Scientist: The target is a nuclear transport factor 2 family protein from Sphingobacteriaceae: MKLNLLRFVFLSCLSMLTLTAQAQKIDKEFRSFYKGLQRNIETDRVEAITNIVHFPLQTIYWVDELNNLSEEEKRDGLLESEDFDRYRSVIFNEDVKRIIPRRQVEQVQQIDIESSGDYYKKLAELIDPGSTLLELYCQYGEYDTVGDNYFAFVFGKVNGEYRILAYYTDTRVKE

The starting antibody Fv, numbered sequentially along each chain (H: heavy, L: light), is: VH: DVQLQESGPSLVKPSQTLSLTCSVTGDSKSAAYLSWIRKFPGNRLEYMGYVTPGGAVNYNPSLKSRISITRDTSKNQYYLDLNSVTTEDTATYYCANFLSPYWGQGTLVTVSA VL: DIVLTQSPATLSVTPGNSVSLSCRASQSDPEYLHWYQQKSHESPRLLIKFATILASGIPSRFSGSGSGTDFTLSINSVETEDFGMYFCQQDQVPPSTFGGGTKLEIK

Predicted complex (target, then binder):
């Protein structure tokens, strides 16, 4: 009993250390960035949010449609810094403000760029070598909702700092 | 409403690749995650992986070396490939929108010599 | 991985009585827990999403409650069509996982 208990405790401790290492695949710098983002969204800190956006911000409605979009549509999907104030409330709307402050960082996914489509491969051109893209995809429900209420934010490290690189949902940001 | 239907072979030999198709009709372009889930004999469910509307994939780590999920948006089809199958991969395979009632009817795949 | 432990494994009930099915998570999972029903030869059907929200088309005799690590599916006045398997699912921490199920059967 005591020897088996000691072996069990040792194996449990080793398993916890292994799980902790795997659970921290998202680095501590991103975790700090994400907590800051959550606070700034919850308290509607406009300048703090604007300062972490990479411009042009990618807002293309449906990422797989890039092959079917005209060059004008692709340009309309990019928000420059001078346009951001006009469209900020469309992106950081009431659902985003309600959901992101409660969304645990473990729901953020690292993007496997090699197996992803052209949208993520193009976004990956912006980020620091040796880093990857991270996506927060939020499906959210109302009483009668069936898969059409969602938004996503894509993040990446640009010149050593995490930034918001893209936002998408099922509708265009610009009309 | 969204309709999902799995198709593919019902019998696959060990060491081969299991390949399935999920055909989606209805309001497919607004669908959430599209997931592949399997149910083993004995009623154990395993989440295999998903693809986001953006085309990003996420795989269960237990399958990562063997699984591929892809899509063809022009056909509204999603594909599951599971390489190097064994008899332990015998299961009913489902595609589903992760947070909605829209699961496919399921397809039983038997892995046998 | 988050382990979901469902109990009891089998629950026998006379139609008209009420039951509660338990799902216990190995880590706190405050809101991304879902409940499914699967009858013989059918696909799973979503009953409850986000622990407490009734899915579209599901009768009001079904309800979900709980938080942290302990979640409950309740069925008030069980009907004959309610017999089958019930699964919980978490999608808070990847990979998403399912419980082992509870079989609801006629007593």
């Amino acid at each position: 009993m005591k020897l088996n208990l000691l072996r069990f405790v040792f194996l449990s401790c080793l398993s916890m250390l292994t799980l902790t290492a795997q659970a921290q695949k998202i680095d501590k710098e991103f975790r700090s960035f994400y907590k800051g983002l959550q606070r700034n969204i919850e308290t509607d800190r406009v300048e703090a949010i604007t300062n972490i956006v990479h411009f042009p911000l990618q807002t293309i409605y449906w990422v797989d449609e890039l092959n079917n979009l005209s060059e004008e549509e692709k340009r309309d999907g990019l928000l420059e810094s001078e346009d951001f104030d006009r469209y900020r409330s469309v992106i950081f709307n009431e659902d985003v403000k309600r959901i992101i402050p409660r969304r645990q960082v473990e729901q953020v996914q690292q993007i496997d760029i090699e197996s992803s489509g052209d949208y993520y491969k193009k976004l990956a051109e912006l980020i620091d070598p040796g880093s990857t893209l991270l996506e927060l995809y939020c499906q959210y429900g109302e009483y009668d909702t069936v898969g059409d209420n969602y938004f996503a934010f894509v993040f990446g490290k640009v010149n050593g700092e995490y930034r918001i690189l893209a936002y998408y949902t099922d509708t265009r940001v610009k009309e | 409403d969204v309709q999902l239907q799995e198709s593919g072979p019902s019998l696959v030999k060990p060491s081969q690749t299991l390949s399935l198709t999920c055909s989606v009709t209805g309001d497919s372009k607004s669908a959430a995650y599209l997931s592949w889930i399997r149910k083993f004999p004995g009623n154990r469910l395993e989440y295999m992986g998903y693809v986001t509307p953006g085309g990003a994939v996420n795989y269960n780590p237990s399958l990562k070396s063997r699984i591929s999920i892809t899509r063809d948006t022009s056909k509204n089809q999603y594909y599951l490939d599971l390489n190097s199958v064994t008899t332990e991969d015998t299961a009913t395979y489902y595609c589903a929108n992760f947070l909605s009632p829209y699961w496919g009817q399921g397809t039983l795949v038997t892995v046998s010599a | 991985d988050i382990v979901l432990t469902q109990s009891p494994a089998t629950l026998s009930v006379t139609p008209g009585n009420s039951v509660s099915l338990s799902c216990r998570a190995s880590q706190s999972d405050p809101e991304y827990l879902h409940w499914y029903q699967q009858k013989s030869h059918e696909s799973p059907r979503l009953l409850i999403k986000f622990a407490t929200i009734l899915a579209s088309g599901i009768p009001s005799r079904f309800s979900g409650s709980g938080s942290g690590t302990d979640f409950t599916l309740s069925i008030n006045s069980v009907e004959t069509e309610d017999f089958g398997m019930y699964f919980c699912q978490q999608d808070q921490v990847p990979p998403s996982t399912f419980g082992g199920g509870t079989k609801l059967e006629i007593k």

Colleague: All structures and binding changes here are computed, and none is confirmed by measurement.

Scientist: What happens with H:V57A/H:N58G/L:Y32F? In CDR-H2, H:V57 has no stable contact and H:N58 hydrogen-bonds to the target's Q109. L:Y32, in CDR-L1, lies against the target's R103 and hydrogen-bonds to it.

Colleague: This mutant underperforms in silico, and no reliable binding arrangement emerges. Glycine has no amide side chain and phenylalanine no hydroxyl, so lost hydrogen bonds are a plausible cause, though the replacements can't be judged separately. The starting design remains the parent.

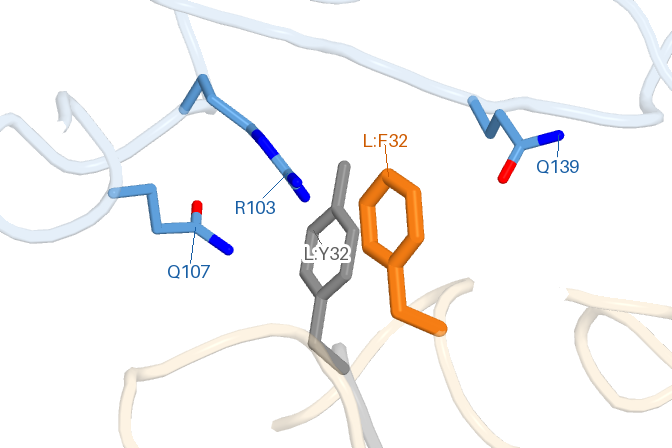
L:Y32F beside the target's R103, Q107 and Q139, with the old side chain gray, the new one orange and target residues blue. In every panel, a dashed line is a polar contact in that particular model; the text follows the consensus of the predictions, so the two can differ.

Scientist: And H:Y33W/H:G54Q/H:G55A? H:Y33, in CDR-H1, rests on the target's Y137. In CDR-H2, H:G54 grazes the target's V63, Y120 and Y168, and H:G55 grazes Y120.

Colleague: Predicted affinity is lower, and the complex is too uncertain to read contacts from. Every replacement adds bulk, so crowding is possible, but none can be singled out. We keep the parent.

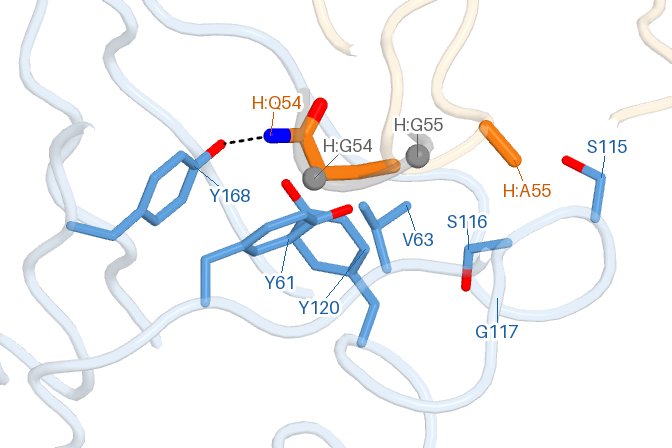
H:G54Q/H:G55A near the target's V63, Y120 and Y168.

Scientist: What about H:S30V/H:G55R/L:D91E? H:S30, in CDR-H1, has no lasting contact, H:G55 skims the target's Y120, and L:D91, in CDR-L3, makes a backbone hydrogen bond to the target's Q107.

Colleague: The set is predicted to be harmless but no improvement, so it isn't kept. H:V30 stays free, H:R55 lies against the target's G117, and L:E91 only brushes Q107. L:I53 also meets the target's Y143. Gains and losses may cancel, and H:55 appears to have room for a long side chain.

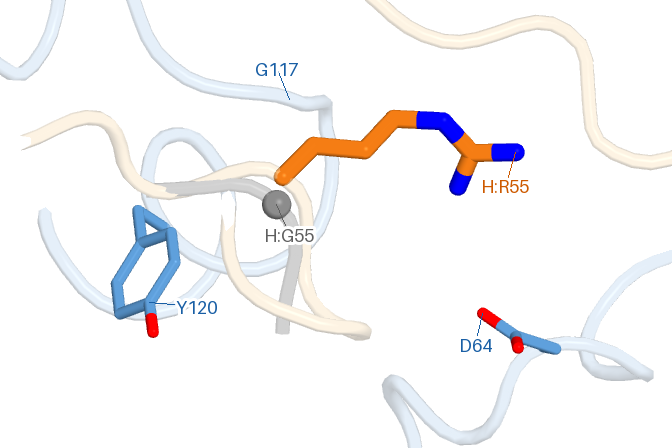
H:G55R with the target's D64, G117 and Y120.

Scientist: How does H:A56R do alone? That CDR-H2 alanine sits against the target's I111.

Colleague: The modelled interaction gets much weaker, with no trustworthy placement of the antibody. A methyl group suits a close nonpolar contact, whereas a long, charged arginine probably can't fit there. Alanine stays.

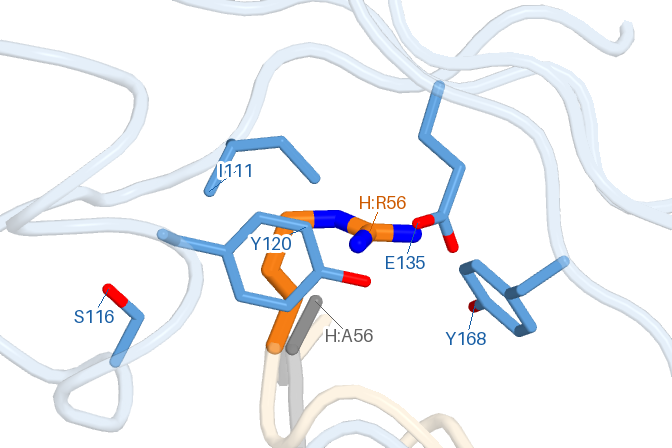
H:A56R laid onto the parent's pose, near the target's I111, Y120 and E135.

Scientist: In CDR-L3, L:P94 leans on the target's E106. What does L:P94I do?

Colleague: Predicted affinity is about the same. The isoleucine lies against the target's Q107 and makes a backbone hydrogen bond to it. Elsewhere, L:I53 reaches the target's E142, while H:P53 leaves the target's W62. It looks like an even trade, and the parent stands.

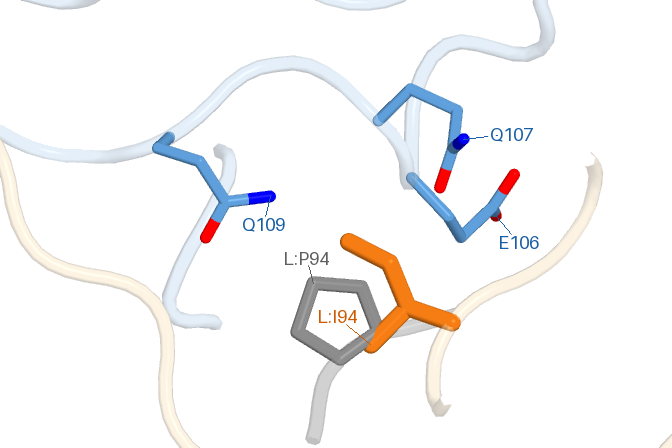
L:P94I beside the target's E106, Q107 and Q109.

Scientist: Then L:K49E? This framework lysine has no consistent contact with the target.

Colleague: It is predicted to be very harmful, and the binding arrangement becomes uncertain. Direct contacts don't explain that. However, the target's E142 and D144 are nearby in the parent, so turning a positive charge negative may cause repulsion. The lysine is retained.

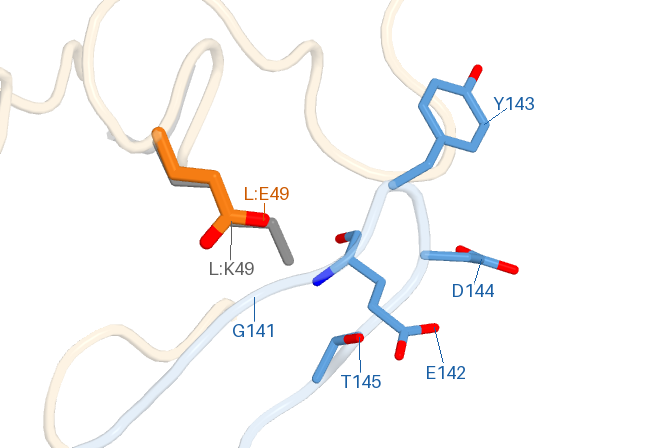
L:K49E laid onto the parent's pose, beside the target's loop from G141 to T145.

Scientist: How about H:L99D/L:A55V/L:Q92L? H:L99, in CDR-H3, presses on the target's Q139. L:A55, in CDR-L2, has no regular partner, and L:Q92, in CDR-L3, lightly touches the target's Q107.

Colleague: The modelled interaction gets weaker, and no dependable complex emerges. Exchanging a packing leucine for a short, charged aspartate could be costly, but the light-chain replacements may contribute too. The parent is unchanged.

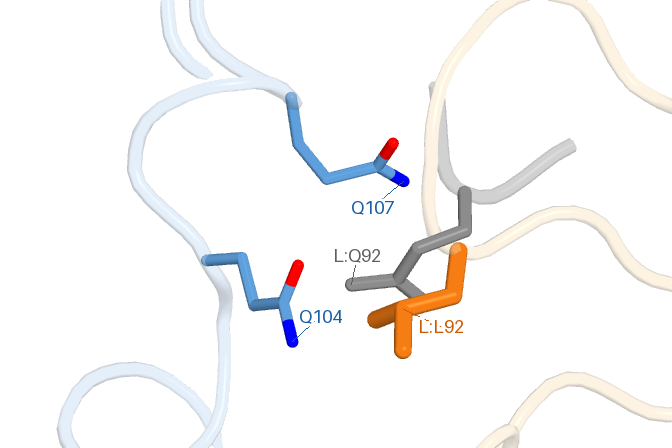
L:Q92L near the target's Q104 and Q107.

Scientist: What of H:G54P alone? The glycine makes only glancing contact with the target's V63, Y120 and Y168.

Colleague: It outperforms the parent in silico and takes its place. The proline nestles against the target's Y119, Y120 and Y168. Its ring offers those aromatic side chains a compact nonpolar surface and may also stiffen the loop. Elsewhere, H:T52 gains a hydrogen bond to Y120, H:F98 gains a backbone hydrogen bond to the target's Q139, and L:I53 settles on the target's Y143.

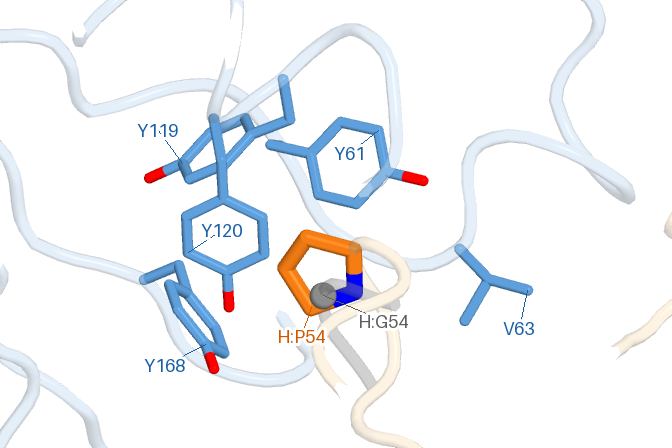
H:G54P with the target's V63, Y119, Y120 and Y168.

Scientist: From that parent, what about H:T52I/H:P54N/H:N58I, all in CDR-H2? H:T52 hydrogen-bonds to the target's Y120, H:P54 sits among the tyrosines, and H:N58 now only skims the target's Q109.

Colleague: Predicted affinity is far lower, with no credible arrangement to inspect. Isoleucine can't reproduce threonine's side-chain hydrogen bond, and asparagine puts a polar group where the proline ring fitted. Either could matter, as could H:N58I. The mutant is dropped.

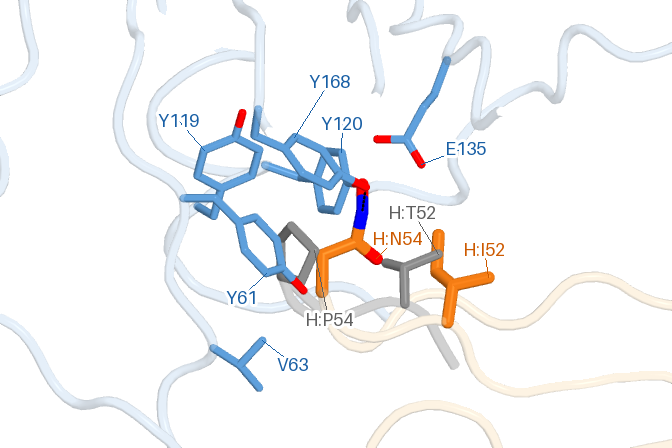
H:T52I/H:P54N near the target's Y119, Y120, E135 and Y168.

Scientist: And H:S100D/H:Y102W/L:I53L? In CDR-H3, H:S100 has no steady partner and H:Y102 brushes the target's V146. L:I53, in CDR-L2, rests on the target's Y143.

Colleague: The modelled interaction hardly changes, so the parent stays. Neither new heavy-chain residue holds a contact, and L:L53 lies against the target's G141 instead. H:Y33 gains a backbone hydrogen bond to the target's Y137 and H:L99 meets the target's D148, but H:F98 loses its bond to the target's Q139. These shifts seem to balance.

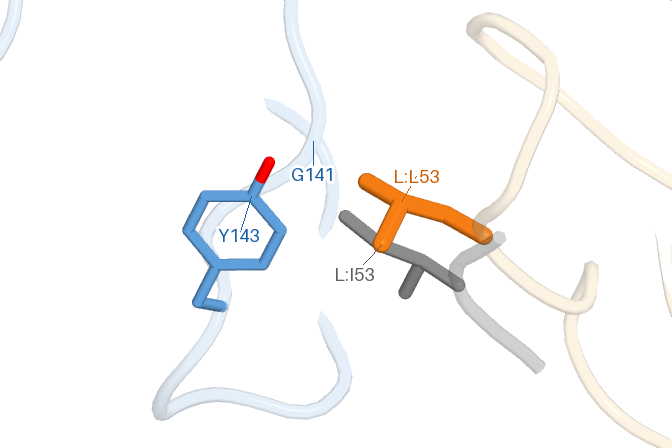
L:I53L beside the target's G141 and Y143.

Scientist: What does H:S30G do? In this parent, the serine just reaches the target's G147, D148 and D170.

Colleague: It is predicted to be harmless, with no benefit, and isn't carried forward. Glycine makes no stable contact, and the backbone hydrogen bond from H:F98 to the target's Q139 disappears. Neither that bond nor the serine seems essential.

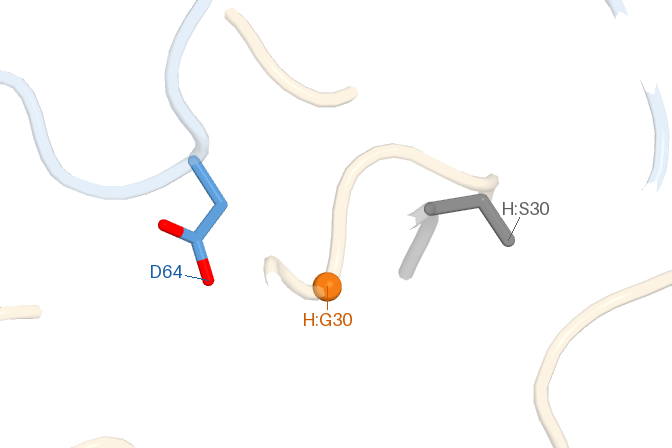
H:S30G near the target's D64, with the parent laid onto the mutant's pose.

Scientist: What about L:P94K? The proline now lies only loosely against the target's E106 and Q107.

Colleague: It performs about like the parent in silico, and we keep the proline. The lysine hydrogen-bonds to the backbone of Q107, while H:P53 loses contact with the target's Y150. Since isoleucine is also tolerated, L:94 probably has little preference between nonpolar and positive side chains.

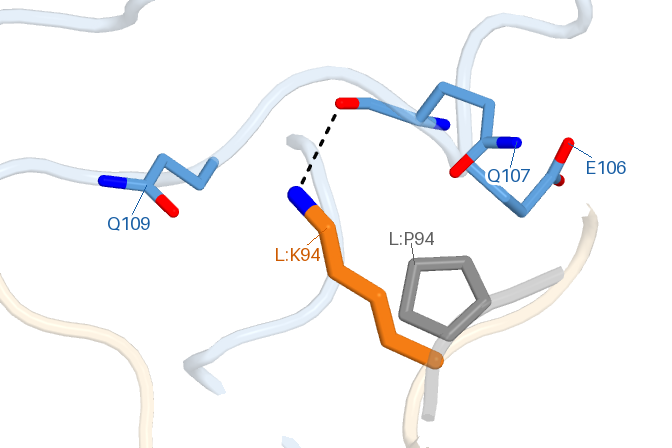
L:P94K with the target's E106, Q107 and Q109.

Scientist: And H:P54A, where the proline contacts the target's Y119, Y120 and Y168?

Colleague: That is predicted to be harmful. Alanine touches the target's V63 and Y120 but no longer packs against Y119 or Y168, and H:P53 comes away from the target's Y150. Being small and nonpolar apparently isn't enough, and the ring's surface or rigidity likely matters. Proline stays.

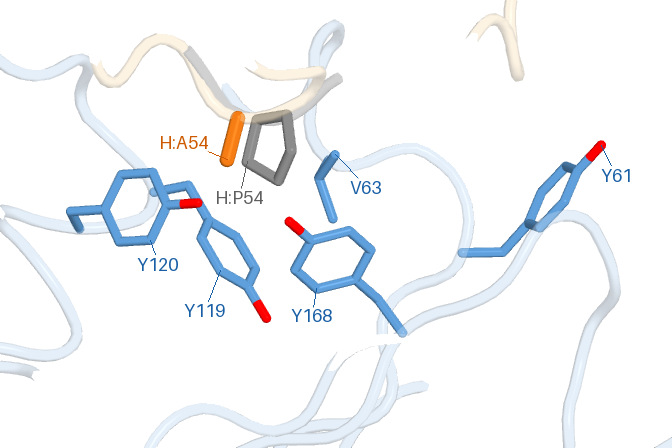
H:P54A near the target's V63, Y119, Y120 and Y168.

Scientist: How does H:Y33R/H:T52N/H:F98N fare? H:Y33 rests on the target's Y137, and H:T52 hydrogen-bonds to the target's Y120. H:F98, in CDR-H3, lies against the target's Q139 and makes a backbone hydrogen bond to it.

Colleague: The modelled interaction gets much stronger, and this becomes the parent. H:R33 still lies against Y137 and adds a backbone hydrogen bond to it. H:N52 also contacts Y137 and hydrogen-bonds to the target's E135. H:N98 keeps the backbone bond to Q139 without the packing, and H:P53 gains the target's Y168. Polar side chains may suit this strand, which mixes an aromatic ring with acid and amide groups, but the credit belongs to the set.

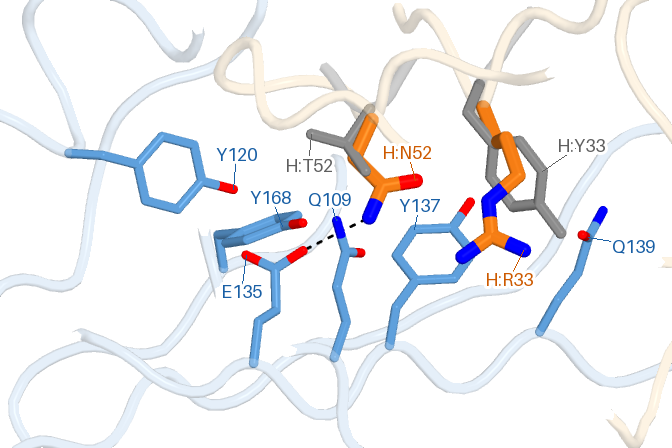
H:Y33R/H:T52N with the target's Y120, E135, Y137 and Q139.

Scientist: What about H:G55D/H:L99D/L:P94F? H:G55 skims the target's S115, S116 and Y120, H:L99 presses on its Q139, and L:P94 grazes its E106.

Colleague: This mutant underperforms badly in silico and is discarded. The antibody shifts position. H:D55 forms a backbone-to-backbone hydrogen bond with the target's G117, and H:V57 meets S115. H:D99 only brushes the target's Q139 and Y140, and L:F94 its K25 and Q109. Lost leucine packing is a suspect, since both mutants with H:L99D do worse, but that replacement never appears alone.

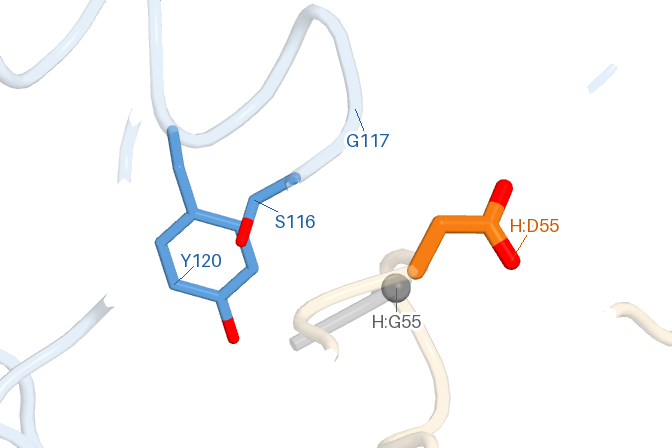
H:G55D beside the target's S116, G117 and Y120.

Scientist: Which design is best overall?

Colleague: The one carrying H:Y33R/H:T52N/H:G54P/H:F98N. Its predicted affinity is far higher than the starting design's, and its interface is modelled with confidence. Its sequence is: VH: DVQLQESGPSLVKPSQTLSLTCSVTGDSKSAARLSWIRKFPGNRLEYMGYVNPPGAVNYNPSLKSRISITRDTSKNQYYLDLNSVTTEDTATYYCANNLSPYWGQGTLVTVSA VL: DIVLTQSPATLSVTPGNSVSLSCRASQSDPEYLHWYQQKSHESPRLLIKFATILASGIPSRFSGSGSGTDFTLSINSVETEDFGMYFCQQDQVPPSTFGGGTKLEIK

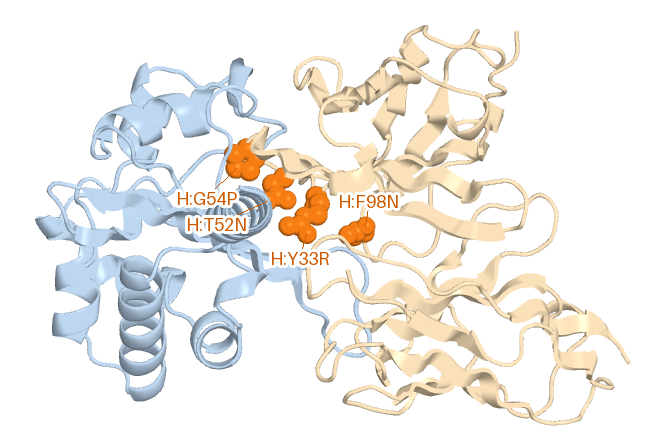
The whole final complex, with the target pale blue, the binder pale orange and side chains that differ from the start as orange spheres.

Scientist: So what does this target want from a binder?

Colleague: The predictions favor compact rings against its tyrosines: H:P54 on Y119, Y120 and Y168, and H:P53 on Y137, Y150 and Y168. Proline at H:54 beats both glycine and alanine. Along the target's strand bearing E135, Y137 and Q139, they favor H:R33, H:N52 and H:N98 as a hydrogen-bonding group, with nonpolar H:L99 against Q139.

Around that core, H:Y50 hydrogen-bonds to the target's Q109, L:Y32 to R103, and L:Q92, through the backbone, to Q107. L:F50 and L:I53 lie against the target's Y140 and Y143. These contacts look worth preserving, though none is tested alone. H:30 and L:94 tolerate some change without predicted gain.

The predictions argue most clearly against arginine at H:56, where small alanine fits, and glutamate at L:49, near the target's acidic loop. More tentatively, they disfavor aspartate at H:99 and removing the polar groups of H:N58 and L:Y32 together.